Student: What is the starting design, and how does it sit on its target?

The target is bacterial excinuclease ABC subunit A, possibly a single domain of it: MTLLTYVVTIPMIESFKCADTEALHEGKRIARFVNIERVALRKLRQLEIAVRLEDLRIPPQNRLELLKGRRRGQYSIRINDQWRLCFVWKDGAAFDIEIVDYHS

The binder is a 119-residue nanobody: QVQLVESGGGLVQAGGSLRLSCAASGSTSNIRFMGWYRQAPGKQRELVATIFKDGNIHYADSVKGRFTISRDNAKNTVYLQMNSLKPEDTAVYYCRHGERLGGGFYPYWGQGTQVTVSS

Backbone model:
Amino acid sequence: MTLLTYVVTIPMIESFKCADTEALHEGKRIARFVNIERVALRKLRQLEIAVRLEDLRIPPQNRLELLKGRRRGQYSIRINDQWRLCFVWKDGAAFDIEIVDYHS
Amino acid sequence: QVQLVESGGGLVQAGGSLRLSCAASGSTSNIRFMGWYRQAPGKQRELVATIFKDGNIHYADSVKGRFTISRDNAKNTVYLQMNSLKPEDTAVYYCRHGERLGGGFYPYWGQGTQVTVSS
């Protein structure tokens, strides 16, 4: 059975850069993310529902930031003092999504 | 095919209330979230409120405390209760579903319902 889906062809989340991040989003328990699991999932949901980058500035605690240096061209939103959710924002969708350890 | 039909829009005085409904027809087993977005003339469409399959809810700051999203899974329907309406809430309100299809996550939009708040 084929469903007719005519409204939008661009996916809301295009890709994950990190297999662990993708698995967490799919509902699997990931050992290195266990202490951030609830917040990380909340931030991933925010990426799914956004239709413009400004949607991600709310709440202010996201601290939406355009990154520099090695991650030039990526944005991040904050999970806590150690962890960030990094992604490319293009055409109303998030790409190359990765939970990144920023401690050190 | 999933079709989304919004209803409940109209003209209301500032301070008033409206309740929007969005009924989904067709196969709905792949829905991850249901939600409401709005577009005022000359502006980009913006997030208003969403509710995920697991019950997690998100509101835009501009509506928090005034709007309440809810759903009735038996009817495949999502509601937006809009209280304390302001002229700046005037917009076309769109229902949106996010669905998992194959390896991707895809949005579906309704046709919209006009909400006009007079001062």

Tutor: Every structure here is modelled, so each effect on binding is a prediction rather than a measurement. Numbering runs sequentially along each chain, not by an antibody scheme.

The binder's Phe33, Leu47, Thr50, Phe52 and His58 gather around Ile49 on a target helix. Nearby, binder Arg32 and Asp54 form salt bridges with target Glu48 and Arg45, respectively. CDR3 lies along the target loop containing Met12 and reaches His25 and Glu26, while the framework meets target Val51 and Arg52. Each candidate is compared with the template, meaning the best design so far.

Student: Does Phe52Val, in CDR2, gain or lose affinity?

Tutor: It is predicted to lose a great deal. The binder's Phe52 rests against target Arg45 and Ile49, whereas the shorter valine reaches only Arg45. New contacts elsewhere apparently cannot replace the ring's coverage of the helix.

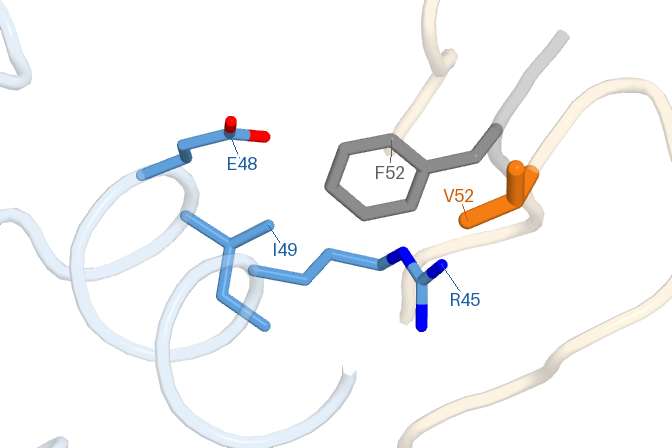
Phe52Val beside target Arg45, Glu48 and Ile49, with the old side chain gray, the new one orange and target residues blue. Each close-up shows one of several predicted models, with close polar atoms joined by dashes; the text follows the consensus of the predictions, so the two can differ.

Student: Would Phe52Gln with Tyr108Phe leave binding unaffected?

Tutor: No, predicted binding drops sharply. The template has Phe52 on target Arg45 and Ile49, and CDR3's Tyr108 against target Thr5. This candidate has no reliable pose, so its contacts are unknown, and the blame cannot be divided between the mutations.

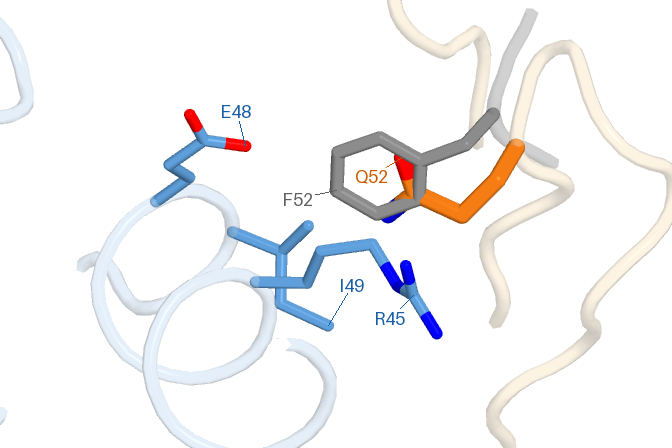
Phe52Gln with target Arg45, Glu48 and Ile49.

Student: Consider Phe52Leu. Does it raise, lower or preserve binding?

Tutor: It lowers predicted binding greatly, again without a dependable placement on the target. Leucine is hydrophobic too, so the site probably needs the size and flat face of the ring as well.

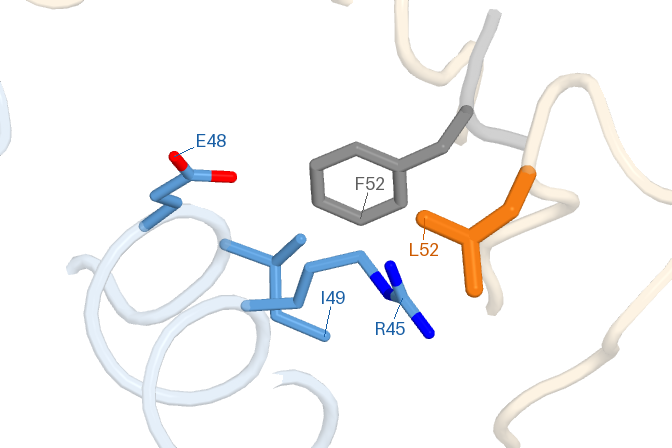
Phe52Leu near target Arg45, Glu48 and Ile49.

Student: How would you categorise Asn56Asp together with Arg96Tyr?

Tutor: As affinity-reducing, in the prediction. In CDR2, Asp56 turns a simple contact with target Arg45 into a salt bridge. In CDR3, Tyr96 still touches target Met12 but lacks the arginine's hydrogen bond to the backbone of target Ile49. The binder shifts, and its Glu46 loses the salt bridge to target Arg52. This candidate alone cannot separate the two mutations.

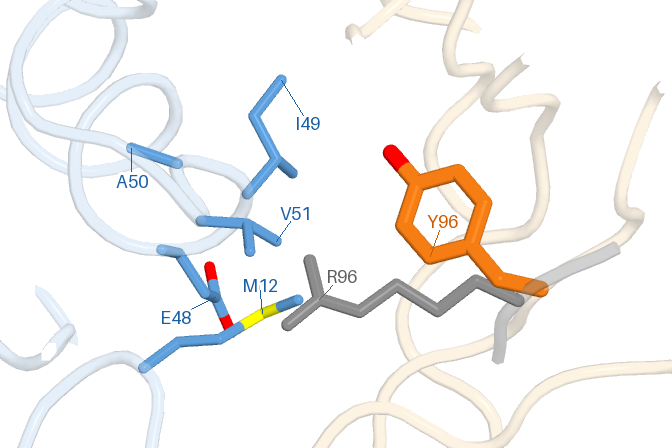
Arg96Tyr with target Met12, Glu48, Ile49, Ala50 and Val51.

Student: Is Gly98Tyr a favourable change?

Tutor: No, it is predicted to be highly unfavourable. This CDR3 glycine only grazes target Met12, while tyrosine presses against Met12 and Glu48. The pose moves, separating binder Phe33, Glu46 and His58 from target Met12, Arg52 and Gln46, respectively. There may be too little room for a ring.

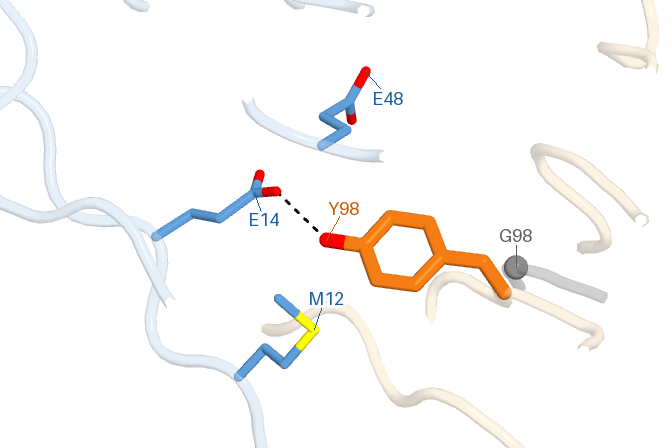
Gly98Tyr among target Met12, Glu14 and Glu48.

Student: Does Phe105Arg, also in CDR3, gain or lose affinity?

Tutor: Neither; predicted affinity is about the same. Phe105 lies against target His25 and makes a backbone hydrogen bond with target Met12. In a shifted pose, the arginine instead contacts target Met12, Glu14 and Ala93. Gains and losses seem to cancel, and the template stays.

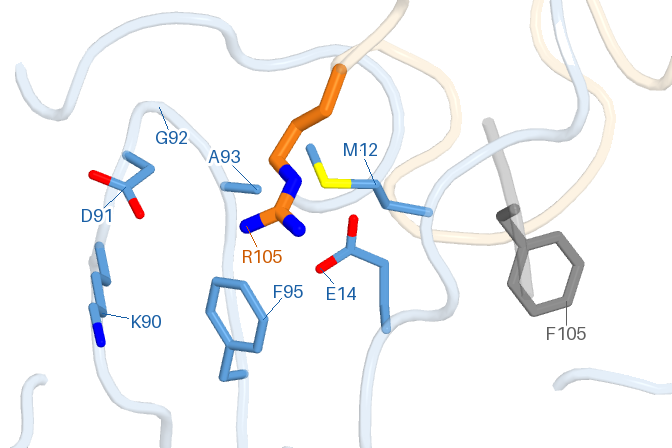
Phe105Arg, with the old binder laid onto the new pose, near target Met12, Glu14 and Ala93.

Student: Would Glu99Arg leave binding unaffected?

Tutor: Yes, essentially, according to the model. The CDR3 glutamate hardly reaches target Met12, and the arginine finds no lasting partner. Reversing the charge probably matters little this far from the target. It is not kept.

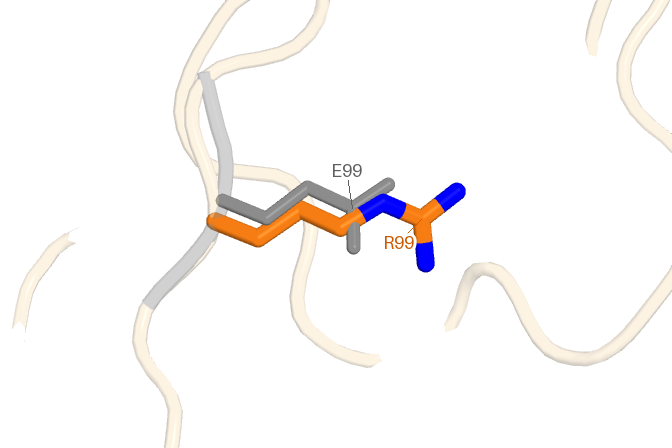
Glu99Arg, with no target residue close enough to be drawn.

Student: What does Asn56Asp do to binding on its own?

Tutor: It raises predicted binding, and this candidate becomes the template. Aspartate is about the size of asparagine but negatively charged, so the contact with target Arg45 becomes a salt bridge. That apparently outweighs binder Tyr106 leaving target Thr9, and binder Arg32 lying near the similarly charged Arg45. It also points to Arg96Tyr as the liability in the earlier pair.

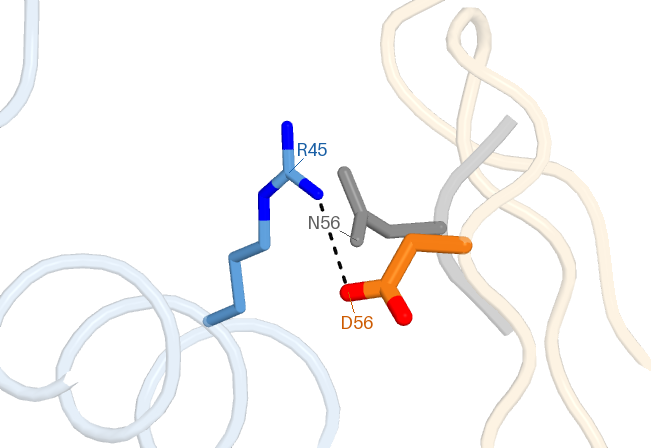
Asn56Asp beside target Arg45.

Student: Which category fits Phe52Asp with Phe105Lys?

Tutor: Strongly affinity-reducing, by prediction. Asp52 forms a salt bridge with target Arg45 but gives up Ile49, and as the pose shifts, binder Asp54 loses its own bridge to Arg45. Phe105 only skims the target in this template, and Lys105 makes no consistent contact. The result fits a need for the ring at 52, though the lysine may contribute.

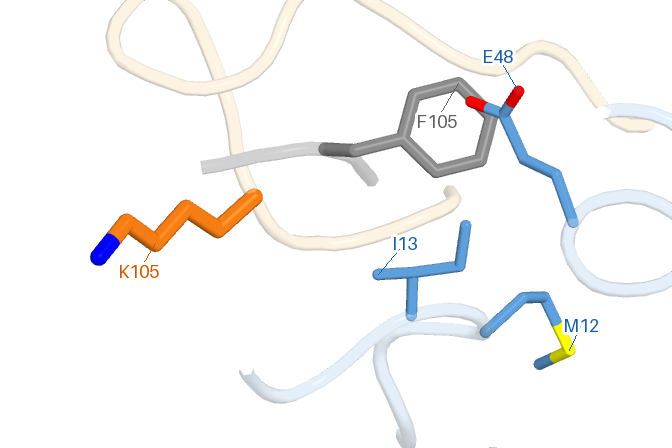
Phe105Lys with target Met12, Ile13 and Glu48.

Student: Is Phe33Met with Arg96Trp favourable?

Tutor: No, the pair is predicted to be very unfavourable. In the template, CDR1's Phe33 covers target Glu48 and Ile49, while Arg96 touches target Met12 and bonds to the Ile49 backbone. The candidate has no trustworthy pose. Losing one ring, crowding in another, or both could be responsible.

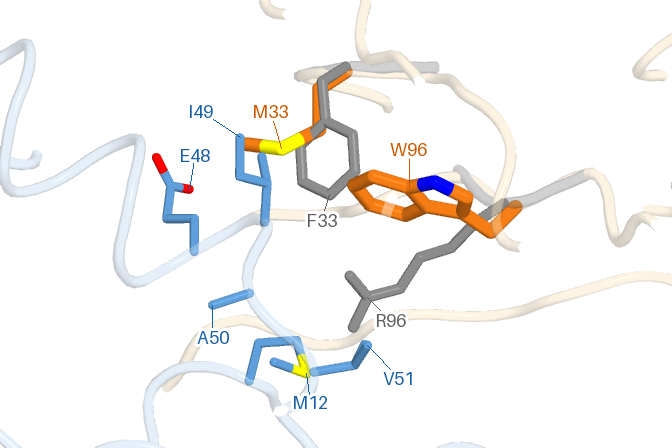
Arg96Trp and Phe33Met, laid onto the earlier design's pose, near target Met12, Glu48 and Ile49.

Student: Does Phe105Tyr gain or lose affinity?

Tutor: It gains predicted affinity and becomes the template. Where phenylalanine only brushes the surface, tyrosine settles against target Ile13, Phe16 and His25, hydrogen-bonds to His25 and Glu26, and makes the backbone bond with Met12. The added hydroxyl plausibly anchors the ring in this partly polar site. Elsewhere, binder Asp56 and His58 both engage target Arg42.

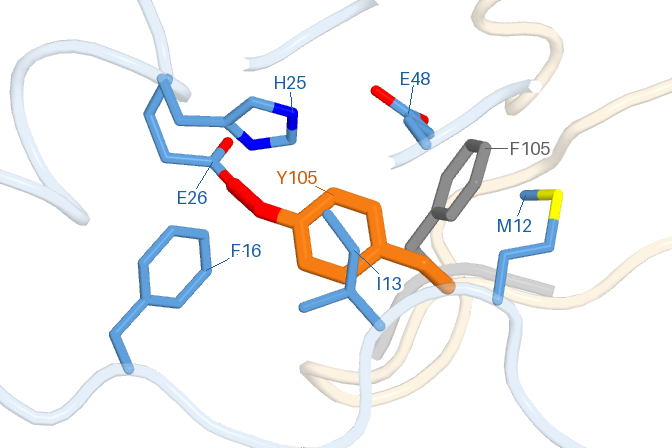
Phe105Tyr among target Met12, Ile13, Phe16, His25, Glu26 and Glu48.

Student: Would Arg32Gln, in CDR1, leave binding unaffected?

Tutor: No, binding is expected to drop. Arg32 hydrogen-bonds to target His25 and forms a salt bridge with Glu48, while the shorter, neutral glutamine holds on to nothing. The binder's contacts with target Arg42 go too. Arginine's reach and charge seem worth the cost of sitting near target Arg45.

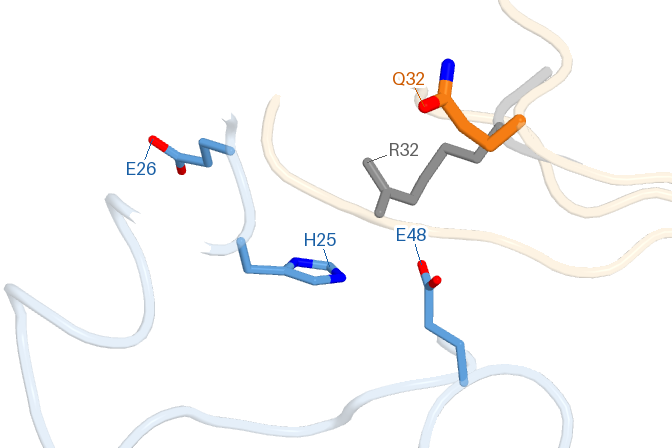
Arg32Gln with target His25, Glu26 and Glu48.

Student: Consider Asp54Ser, in CDR2. Does it raise, lower or preserve binding?

Tutor: It lowers predicted binding. The salt bridge to target Arg45 dwindles to a glancing touch, and binder Asp56 and His58 let go of target Arg42. A small polar group apparently cannot stand in for the charge.

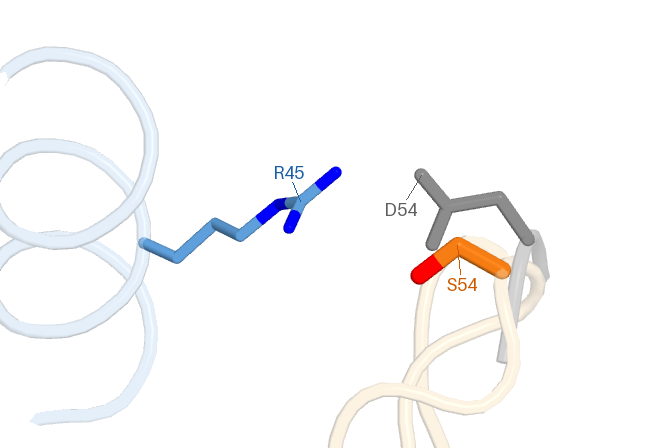
Asp54Ser beside target Arg45.

Student: How would you categorise Asp54Tyr?

Tutor: Affinity-reducing, in the model. A ring can stack on an arginine, but this one scarcely meets target Arg45, and the same Arg42 contacts disappear. With small and large neutral residues both faring worse, negative charge is the likely requirement.

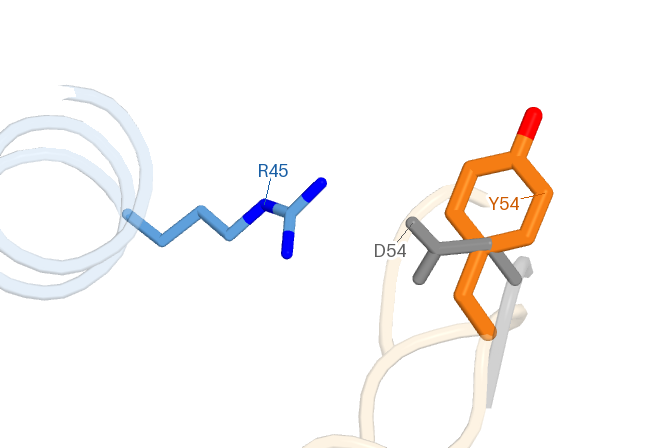
Asp54Tyr beside target Arg45.

Student: Is Arg100His, in CDR3, favourable?

Tutor: It is predicted to be neutral, so the template stays. Histidine still lies against target Glu26 but lacks the salt bridge, and binder Tyr105 loses its hydrogen bond to Glu26. The contacts do not explain why those losses cost so little.

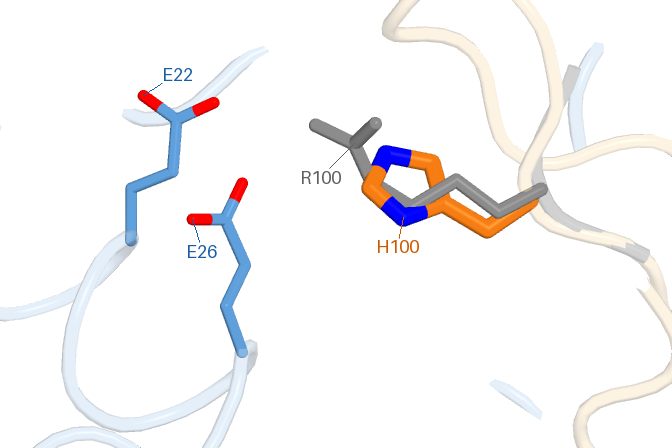
Arg100His with target Glu22 and Glu26.

Student: Does His58Phe with Arg96Thr gain or lose affinity?

Tutor: It gains in the prediction, and both mutations enter the template. In CDR2, His58 touches target Arg42 and Ile49, while Phe58 extends across Arg45 and Gln46 as well. Thr96 gives up the arginine's contacts with target Met12 and Ile49. Meanwhile, binder Arg32 gains a salt bridge to target Glu26, and Tyr105 a backbone bond with target Ile13. Broader coverage by the ring may help, as may a smaller residue at 96, but neither mutation is tested alone.

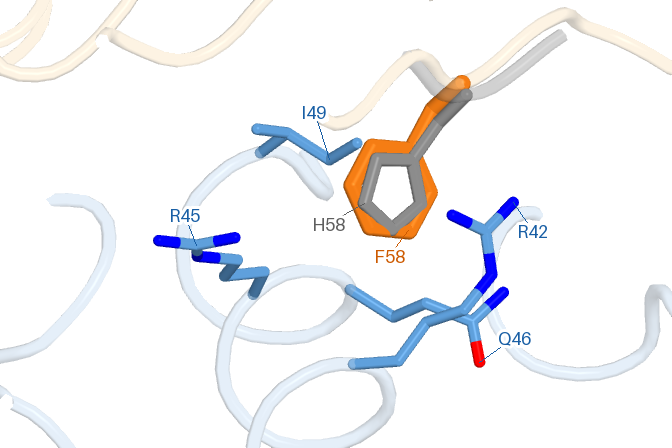
His58Phe against target Arg42, Arg45, Gln46 and Ile49.

Student: Would Phe58Pro leave binding unaffected?

Tutor: No, predicted binding falls steeply. Proline retains only target Ile49 from the ring's footprint. Target Arg42 also loses its salt bridge with binder Asp56 and its hydrogen bond to the backbone of binder Ile57. Proline probably both uncovers the helix and constrains the neighbouring backbone.

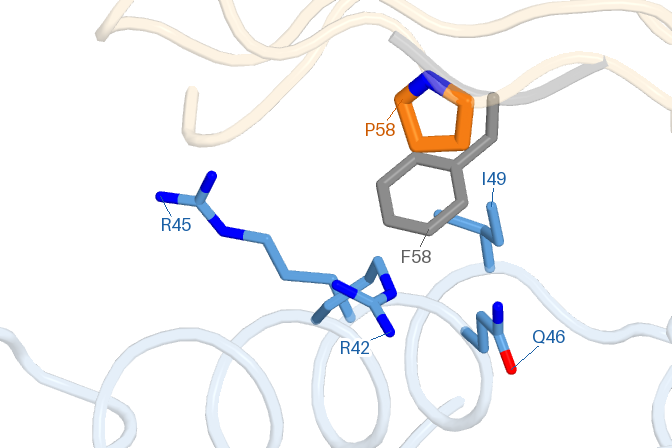
Phe58Pro with target Arg42, Arg45, Gln46 and Ile49.

Student: Which design comes out best overall?

Tutor: The template carrying Asn56Asp, His58Phe, Arg96Thr and Phe105Tyr. It is predicted to bind far better than the starting design, and its interface is modelled with confidence.

Its sequence is: QVQLVESGGGLVQAGGSLRLSCAASGSTSNIRFMGWYRQAPGKQRELVATIFKDGDIFYADSVKGRFTISRDNAKNTVYLQMNSLKPEDTAVYYCTHGERLGGGYYPYWGQGTQVTVSS

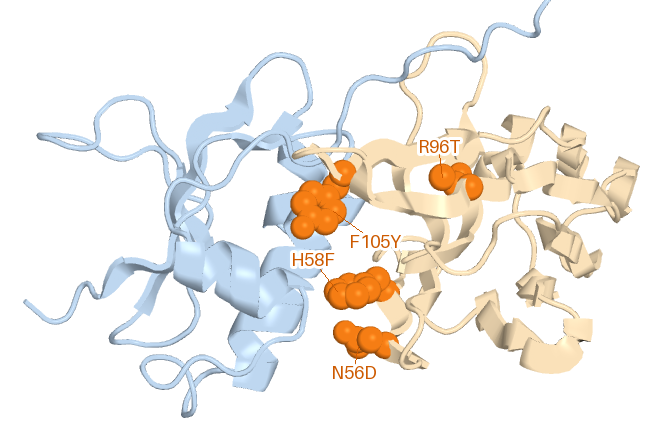
The whole final complex, with the target pale blue, the binder pale orange and side chains that differ from the start as orange spheres.

Student: So what does this target want from a binder?

Tutor: The predictions favour aromatic cover for the target helix running through Arg42, Arg45 and Ile49. Phenylalanines at binder positions 52 and 58 provide it, alongside Phe33, which is never changed alone. Around those rings they favour complementary charges: binder Asp54 and Asp56 for the target's arginines, and binder Arg32 for target Glu26 and Glu48. At binder position 105 they favour tyrosine, whose ring and hydroxyl suit the site between the target's Met12 loop and His25.

They disfavour replacing the ring at binder position 52, proline at 58, neutral residues in place of Arg32 or Asp54, and a bulky ring at 98 or, less certainly, 96. Positions 99 and 100 tolerate the substitutions tried. A new salt bridge or extra contact appears to help only when the rest of the binder can stay seated on the target.